Our target is the phenazine biosynthesis protein PhzA from Pseudomonas fluorescens: MPGSLSSGGFNDHLELRRKNRATVDQYMRTNGEDRLRRHELFTPDGSGGSWNTETGEPLVFKGHAKLAALGVWLHQCFPDWQWHNVRVFETDNPNHFWVESDGRGTTRVPGYPEGYCENHYIHSFELDNGKITQNREFMNPFEQLRALGIPVPKIKREGIPAS

We start from this 84-residue minibinder: MTEEERQDLKEVALEPRKELLRLILEILRSDDVTEEDRKKLIDAGKKAVEMIKLVPGLEDMKFSEEDFTPDEVKEFRKYVAKEE

Predicted starting complex, target first:
């Protein structure tokens, strides 16, 4: 009888989960100029994007070249961006993590006045052996509009069921 | 910066501006927009369409309304015309 589990699956499962978690943690620690290299946390064909769009179609950038360009763009627009109050949730799938966080930073979007953005985020991470295959970002886009000085009218609540 | 890198930067800078214009249009379609807010929304939409050249590394790149979805730009132009 084996004195220990000699399954590559069990030990790889634990080691895989730790490797994937380390990448998720690193993603949530990136700020400032570190964002210029954040694409390196992704597989070569991995993608990242925002799921909260006006049409409902996600805004997705695929591959290291586009993700690197996205990093340049985001660093220009959010030069001091930081993640706060990060809580990582592991799932039954060792390759899938959810993260709750707050994001804050100065906004410097070309053509718009300098502002400040605070928002609440959920990020979904799918990974392959320590590299991100897909990152999905969920947040309230109205906070981004407000940070740019774009008015968002009060939403009328009449006719919406109370329960 | 290579030309390929410049095209990738153009895409990643342009796509959020398209989304911004779509959000602005959705607000403009609402009956709840005050005259003051309408003016601000129109100004913001013009910036979304026109100011991409302010991106470092893209200063000499041509951008046009053809880089946006034509129907959305056409609709936005109707709001601009009503303001004028």
């Amino acid at each position: 009888m084996p004195g220990s589990l000699s399954s590559g699956g069990f030990n790889d499962h634990l080691e895989l989960r730790r490797k994937n978690r380390a990448t998720v943690d690193q993603y949530m620690r990136t700020n400032g100029e570190d964002r210029l290299r954040r694409h390196e946390l992704f597989t070569p064909d991995g993608s990242g994007g925002s799921w909260n769009t006006e049409t409902g179609e996600p805004l997705v950038f695929k591959g290291h070249a586009k993700l690197a360009a996205l990093g340049v763009w985001l660093h220009q627009c959010f030069p001091d961006w930081q993640w706060h109050n990060v809580r990582v949730f592991e799932t039954d799938n060792p390759n899938h993590f959810w993260v709750e966080s707050d994001g804050r930073g100065t906004t410097r979007v070309p053509g718009y006045p300098e502002g400040y953005c605070e928002n609440h985020y959920i990020h979904s991470f799918e990974l392959d052996n320590g590299k991100i295959t897909q990152n999905r970002e969920f947040m309230n886009p109205f906070e981004q509009l407000r940070a740019l000085g774009i008015p968002v009218p009060k939403i009328k609540r009449e006719g919406i069921p109370a329960s | 910066m290579t030309e390929e890198e410049r095209q990738d930067l153009k895409e990643v800078a342009l796509e959020p501006r398209k989304e911004l214009l779509r959000l602005i249009l959705e607000i403009l379609r609402s009956d709840d927009v005050t005259e003051e807010d309408r003016k601000k929304l129109i100004d913001a939409g013009k910036k979304a369409v026109e100011m991409i050249k302010l991106v470092p590394g893209l200063e000499d790149m041509k951008f046009s309304e053809e880089d946006f979805t034509p129907d959305e730009v056409k609709e936005f132009r109707k709001y601009v015309a009503k303001e004028e």

The binder's first helix lies across a hydrophobic patch formed by the target's Phe61, Leu70 and Trp73, passing the charged Lys66 and Glu54. Its second helix meets target loops carrying Tyr112, Ile150 and Pro151. Every structure and binding outcome here is a computer prediction, with nothing measured.

## Round 1: Ala13

We begin with phenylalanine in place of Ala13, a first-helix residue resting against the target's Trp73. This is predicted to impair binding severely. No reliable bound arrangement emerges, perhaps because the ring finds too little room in these surroundings.

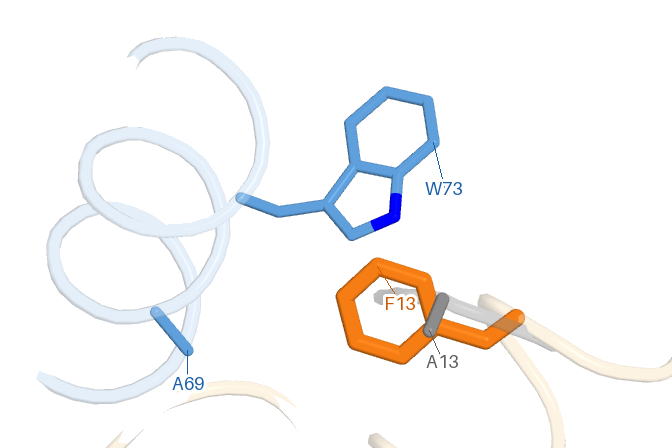
Phenylalanine (orange) in place of Ala13 (gray), with the target's Ala69 and Trp73 in blue. The close-ups each come from a single predicted structure, whose polar contacts are dashed; the text counts only contacts that most of the models share.

## Round 2: Ala13 and Val55

Now phenylalanine in place of Ala13 comes with tryptophan in place of Val55, in a binder loop. Both original residues touch the target's Trp73. The predicted effect is strongly negative, and the binder's placement is again uncertain. Since Phe13 alone does similar damage, we cannot judge the tryptophan.

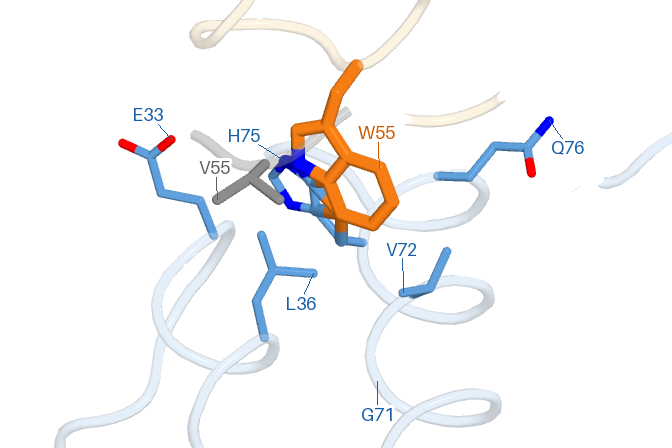
Tryptophan in place of Val55, with the old binder overlaid on the new pose near target Val72, His75 and Gln76.

## Round 3: Ile27

Next is leucine in place of Ile27, which meets the target's Pro153 from late in the first helix. Predicted binding hardly moves, so isoleucine stays. Leucine touches both Val152 and Pro153 on the target, suggesting that either hydrophobic shape fits.

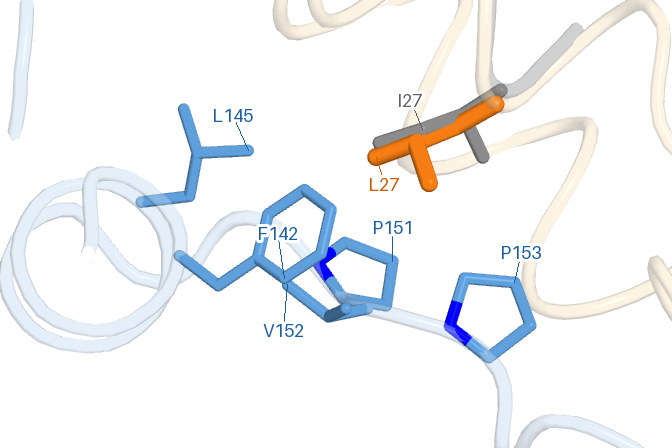
Leucine in place of Ile27, beside target Leu145, Val152 and Pro153.

## Round 4: Asp37

In the second helix, consider glutamine in place of Asp37, which lies against the target's Pro151. The substitution is predicted to impair binding greatly. Glutamine keeps that contact, while the binder's Arg17 and Glu19 lose hydrogen bonds to the target backbone and Glu19 finds other partners. The binder may be settling differently, but the local contacts do not explain so large a loss.

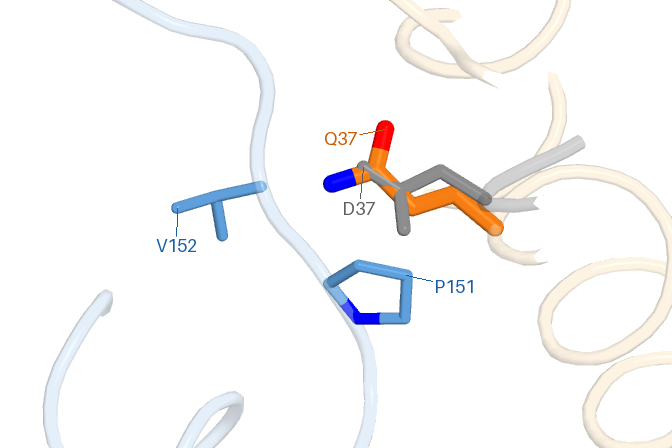
Glutamine in place of Asp37, with target Pro151 and Val152.

## Round 5: Asp8

What about proline in place of Asp8? This first-helix aspartate touches the target's Ala65 and forms a salt bridge with its Lys66. We get a large negative predicted effect, with no dependable docking. Proline removes the charge and lacks the backbone hydrogen that helps hold a helix together; either could contribute.

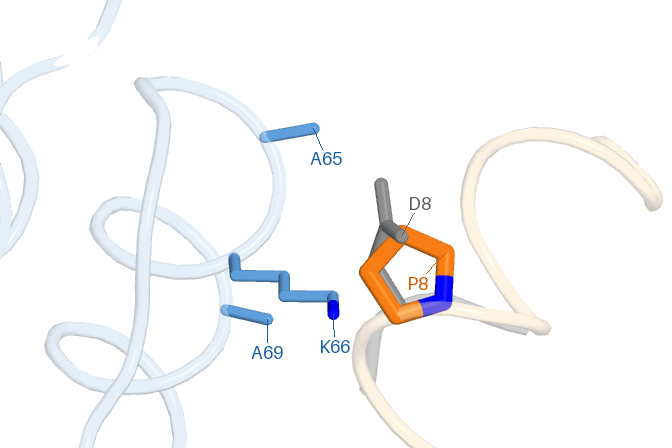
Proline in place of Asp8, near target Ala65, Lys66 and Ala69.

## Round 6: Glu26

Further along that helix comes arginine in place of Glu26, which sits close to the target's Glu54. This is predicted to improve binding, and the design becomes the current lead. Arginine lies against Glu54 and forms a salt bridge with it. The likely benefit is that two negative charges no longer face each other, with attraction now possible instead.

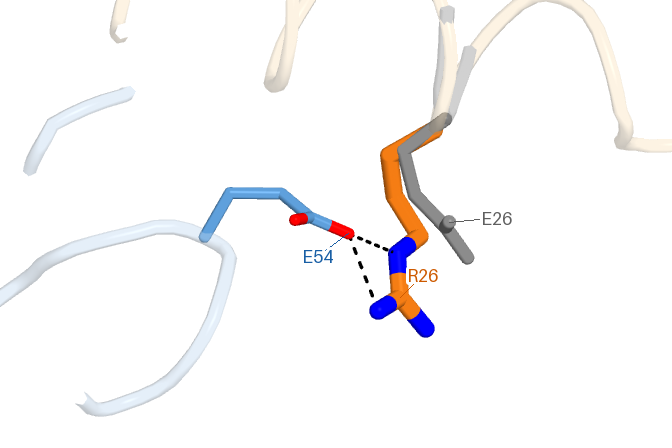
Arginine in place of Glu26, beside target Glu54.

## Round 7: Pro70

Here we have aspartate in place of Pro70, a binder loop residue with no lasting target contact. The predicted effect is neutral, and proline stays. Aspartate also makes no stable contact, and small rearrangements along the binder's first helix bring no evident advantage.

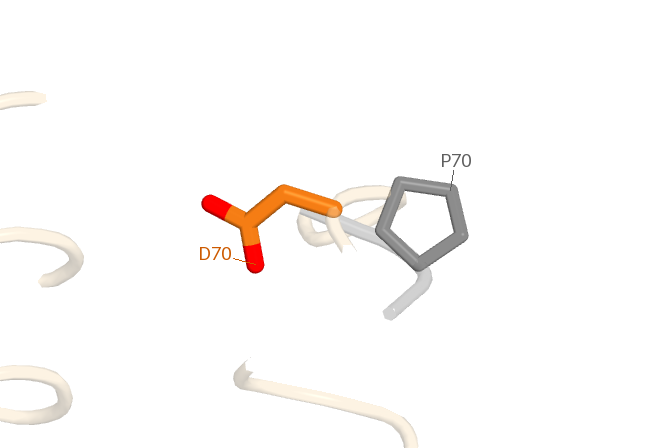
Aspartate in place of Pro70, with no target residue near enough to show.

## Round 8: Pro16 and Thr69

This round pairs phenylalanine in place of Pro16 with asparagine in place of Thr69. Pro16, in the first helix, only grazes the target's Leu59 and Trp73; Thr69, in the third, has no regular target partner.

Together they are predicted to improve binding, and both join Arg26 in the current lead. Phe16 nestles against the target's Leu70 and Trp73, while Asn69 stays out of the interface. Filling a hydrophobic patch and relieving a helix of proline are plausible reasons, though neither substitution is tested alone.

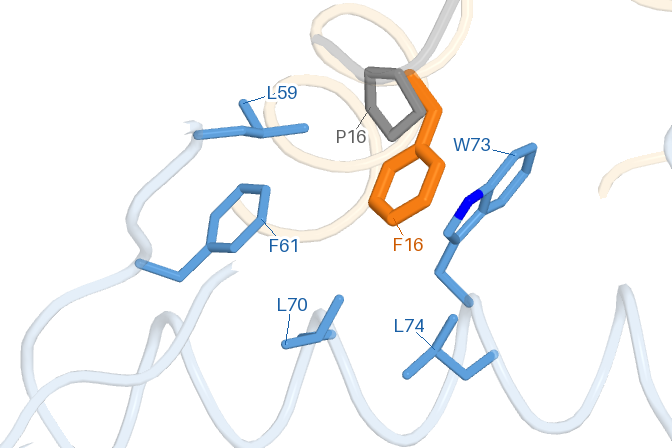
Phenylalanine in place of Pro16, among target Leu59, Phe61, Leu70 and Trp73.

## Round 9: Ile27

We turn to methionine in place of Ile27, which now touches the target's Val152 and Pro153. Predicted binding is essentially unchanged, so we retain isoleucine. Methionine keeps both contacts and reaches the target's Leu145, but the extra reach apparently adds little.

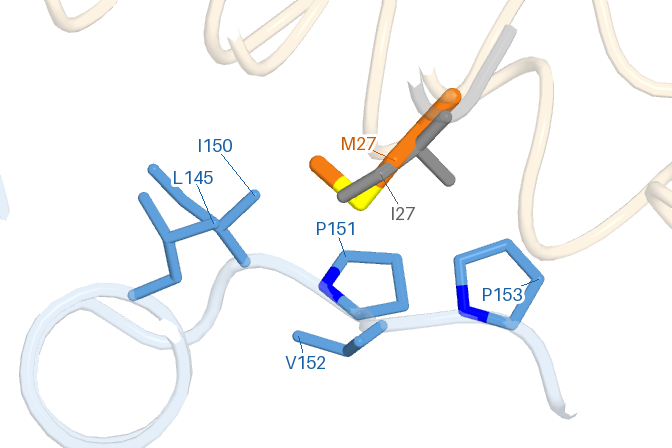
Methionine in place of Ile27, with target Leu145, Val152 and Pro153.

## Round 10: Ala44 and Pro56

Take phenylalanine in place of Ala44, with histidine in place of Pro56. From the second helix, Ala44 touches the target's Ile150 and makes a backbone hydrogen bond to its Tyr112. Pro56, in a loop, rests on the target's Gln76.

The predicted effect is probably negative, and neither is kept. Phe44 preserves the hydrogen bond and spreads over the target's Tyr112, Pro113, Gly149 and Ile150, but the binder's Ile24 loses Ile150, and His56 only brushes Gln76. The ring may displace useful packing, or the loop may miss its rigid proline.

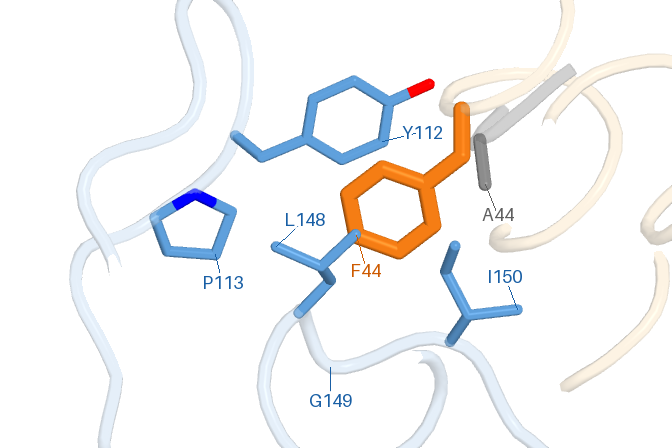
Phenylalanine in place of Ala44, near target Tyr112, Pro113 and Ile150.

## Round 11: Val55 and Pro56

That same loop now receives leucine in place of Val55 and asparagine in place of Pro56. Valine contacts the target's Trp73 and Pro110, and proline its Gln76. Binding is predicted to stay about level, leaving the current lead as it is.

Leu55 takes over the Gln76 contact, adding a backbone hydrogen bond, while Asn56 disengages. The loop seems able to trade one contact for another.

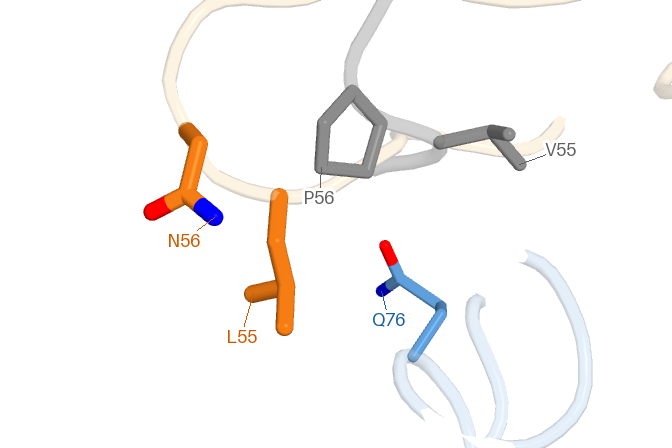
Leucine in place of Val55 and asparagine in place of Pro56 near target Gln76, with the old binder overlaid on the new pose.

## Round 12: Asp8 and Phe16

Back in the first helix, we have valine in place of Asp8 and glutamine in place of Phe16. The aspartate pairs with the target's Lys66, and the ring contacts its Leu70 and Trp73. These probably impair predicted binding, and are set aside.

Val8 still touches Lys66 but cannot form a salt bridge, and Gln16 retains only Trp73. The binder's Glu11 and Arg26 also lose their salt bridges. Poorer charge pairing and thinner hydrophobic packing could both matter.

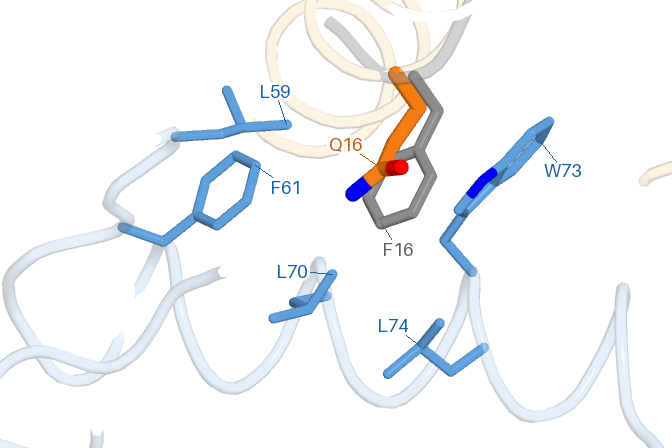
Glutamine in place of Phe16, among target Phe61, Leu70 and Trp73.

## Round 13: Glu19 and Lys47

Next come alanine in place of Glu19 and glutamine in place of Lys47. Glu19, in the first helix, touches the target's Thr53 and hydrogen-bonds to the backbone of its Glu54. Lys47, in the second, lies against the target's Tyr112.

There is little predicted difference, and neither carries forward. Ala19 lets go of the target, while Gln47 touches its Gly111 and Tyr112. Either the glutamate's contacts are dispensable or the glutamine compensates.

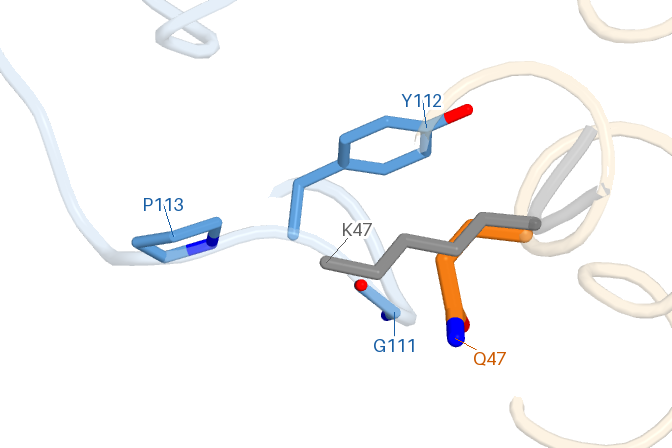
Glutamine in place of Lys47, beside target Gly111, Tyr112 and Pro113.

## Round 14: Pro70

We revisit aspartate in place of Pro70, still a loop residue without a lasting target contact. This time the predicted effect is positive, and Asp70 enters the current lead.

It remains outside the interface, and a new contact between the binder's Arg22 and the target's Thr55 hardly explains the gain. Since round 7 the binder has acquired Phe16 and the adjacent Asn69, so the effect may depend on that context.

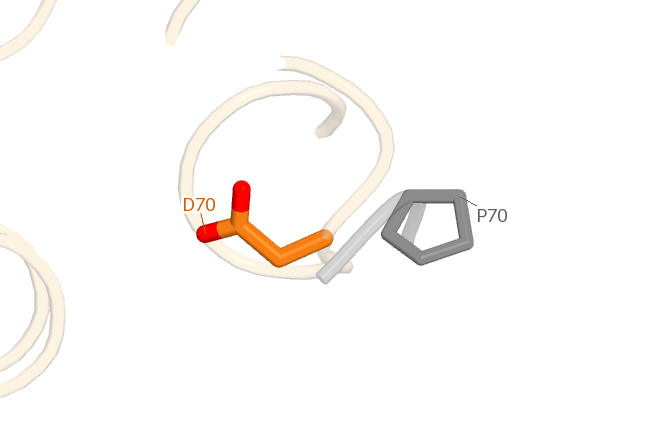
Aspartate in place of Pro70, with the old binder overlaid on the new pose and no target residue close enough to draw.

## Round 15: Ala13 and Phe16

Now combine phenylalanine in place of Ala13 with glutamine in place of Phe16. Both existing residues touch the target's Trp73, and Phe16 also reaches its Phe61 and Leu70. Predicted binding holds roughly steady, and the current lead stands.

Phe13 now contacts the target's Trp73, Cys77 and Pro110, while Gln16 keeps only Trp73. Recall that rounds 1 and 2 have proline at position 16, about one helical turn away. Without it, the helix may accommodate a ring at 13 that offsets the one lost at 16, though other residues differ too.

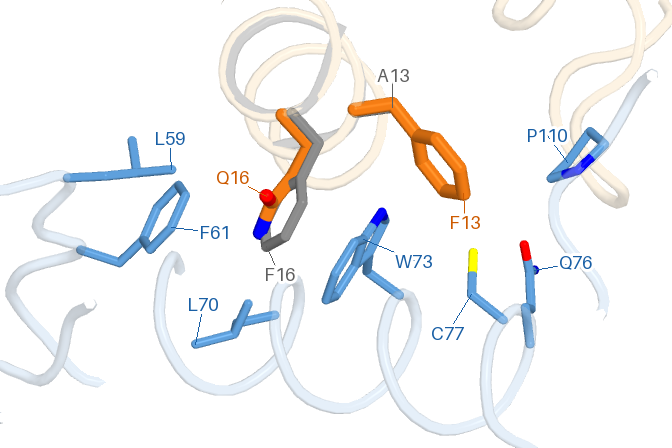
Glutamine in place of Phe16 and phenylalanine in place of Ala13, with target Leu70, Trp73, Cys77 and Pro110.

## Round 16: Met51

Consider tyrosine in place of Met51, a second-helix residue touching the target's Trp73 and Pro110. The predicted effect is negligible, so methionine remains. Tyrosine holds both contacts and adds the target's Val109, while the binder's Arg26 loses its salt bridge. There seems to be room for a ring, but no net reward.

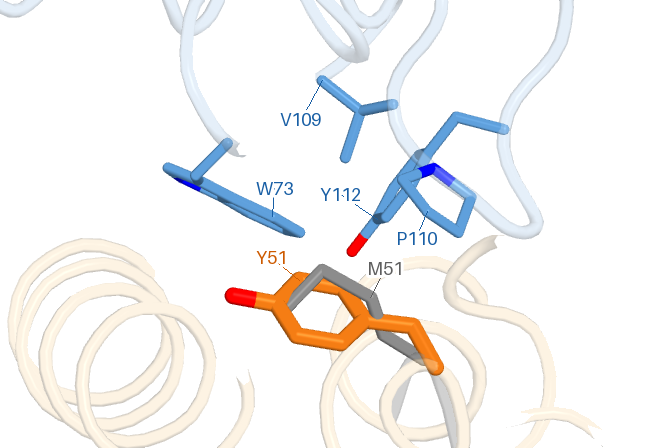
Tyrosine in place of Met51, near target Trp73, Val109 and Pro110.

## What PhzA asks of a binder

The best design comes from round 14 and is predicted to bind far better than the start. It carries Arg26, Phe16, Asn69 and Asp70: MTEEERQDLKEVALEFRKELLRLILRILRSDDVTEEDRKKLIDAGKKAVEMIKLVPGLEDMKFSEEDFNDDEVKEFRKYVAKEE

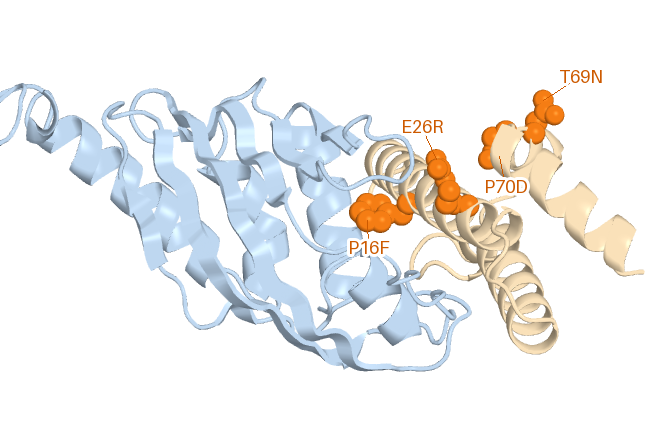
The final complex, with the target pale blue, the binder pale orange and the substituted side chains as orange spheres.

The predictions favor a hydrophobic face on the binder's first helix, with Leu9, Val12, Ala13 and Phe16 covering the patch around the target's Trp73. Further along, the binder's Leu20, Leu23, Ile24 and Ile27 meet the target's stretch from Leu145 to Pro153. In the second helix, the small Ala44 and Ala48 make backbone hydrogen bonds to the target's Tyr112. Binder positions 27 and 51 accept other hydrophobic side chains without predicted gain.

Around this core, the predictions favor complementary charges: binder acids at 8 and 11 for the target's Lys66, another at 32 for its Lys156, and arginine at 26 for its Glu54. That last salt bridge disappears in rounds 11 and 16 at little cost, so avoiding repulsion may matter most.

They disfavor proline at binder position 8, glutamine at 37, and phenylalanine at 13 in the starting helix, where Pro16 is present. And as positions 13 and 70 show, a substitution's predicted effect can change with the rest of the binder, even away from the interface.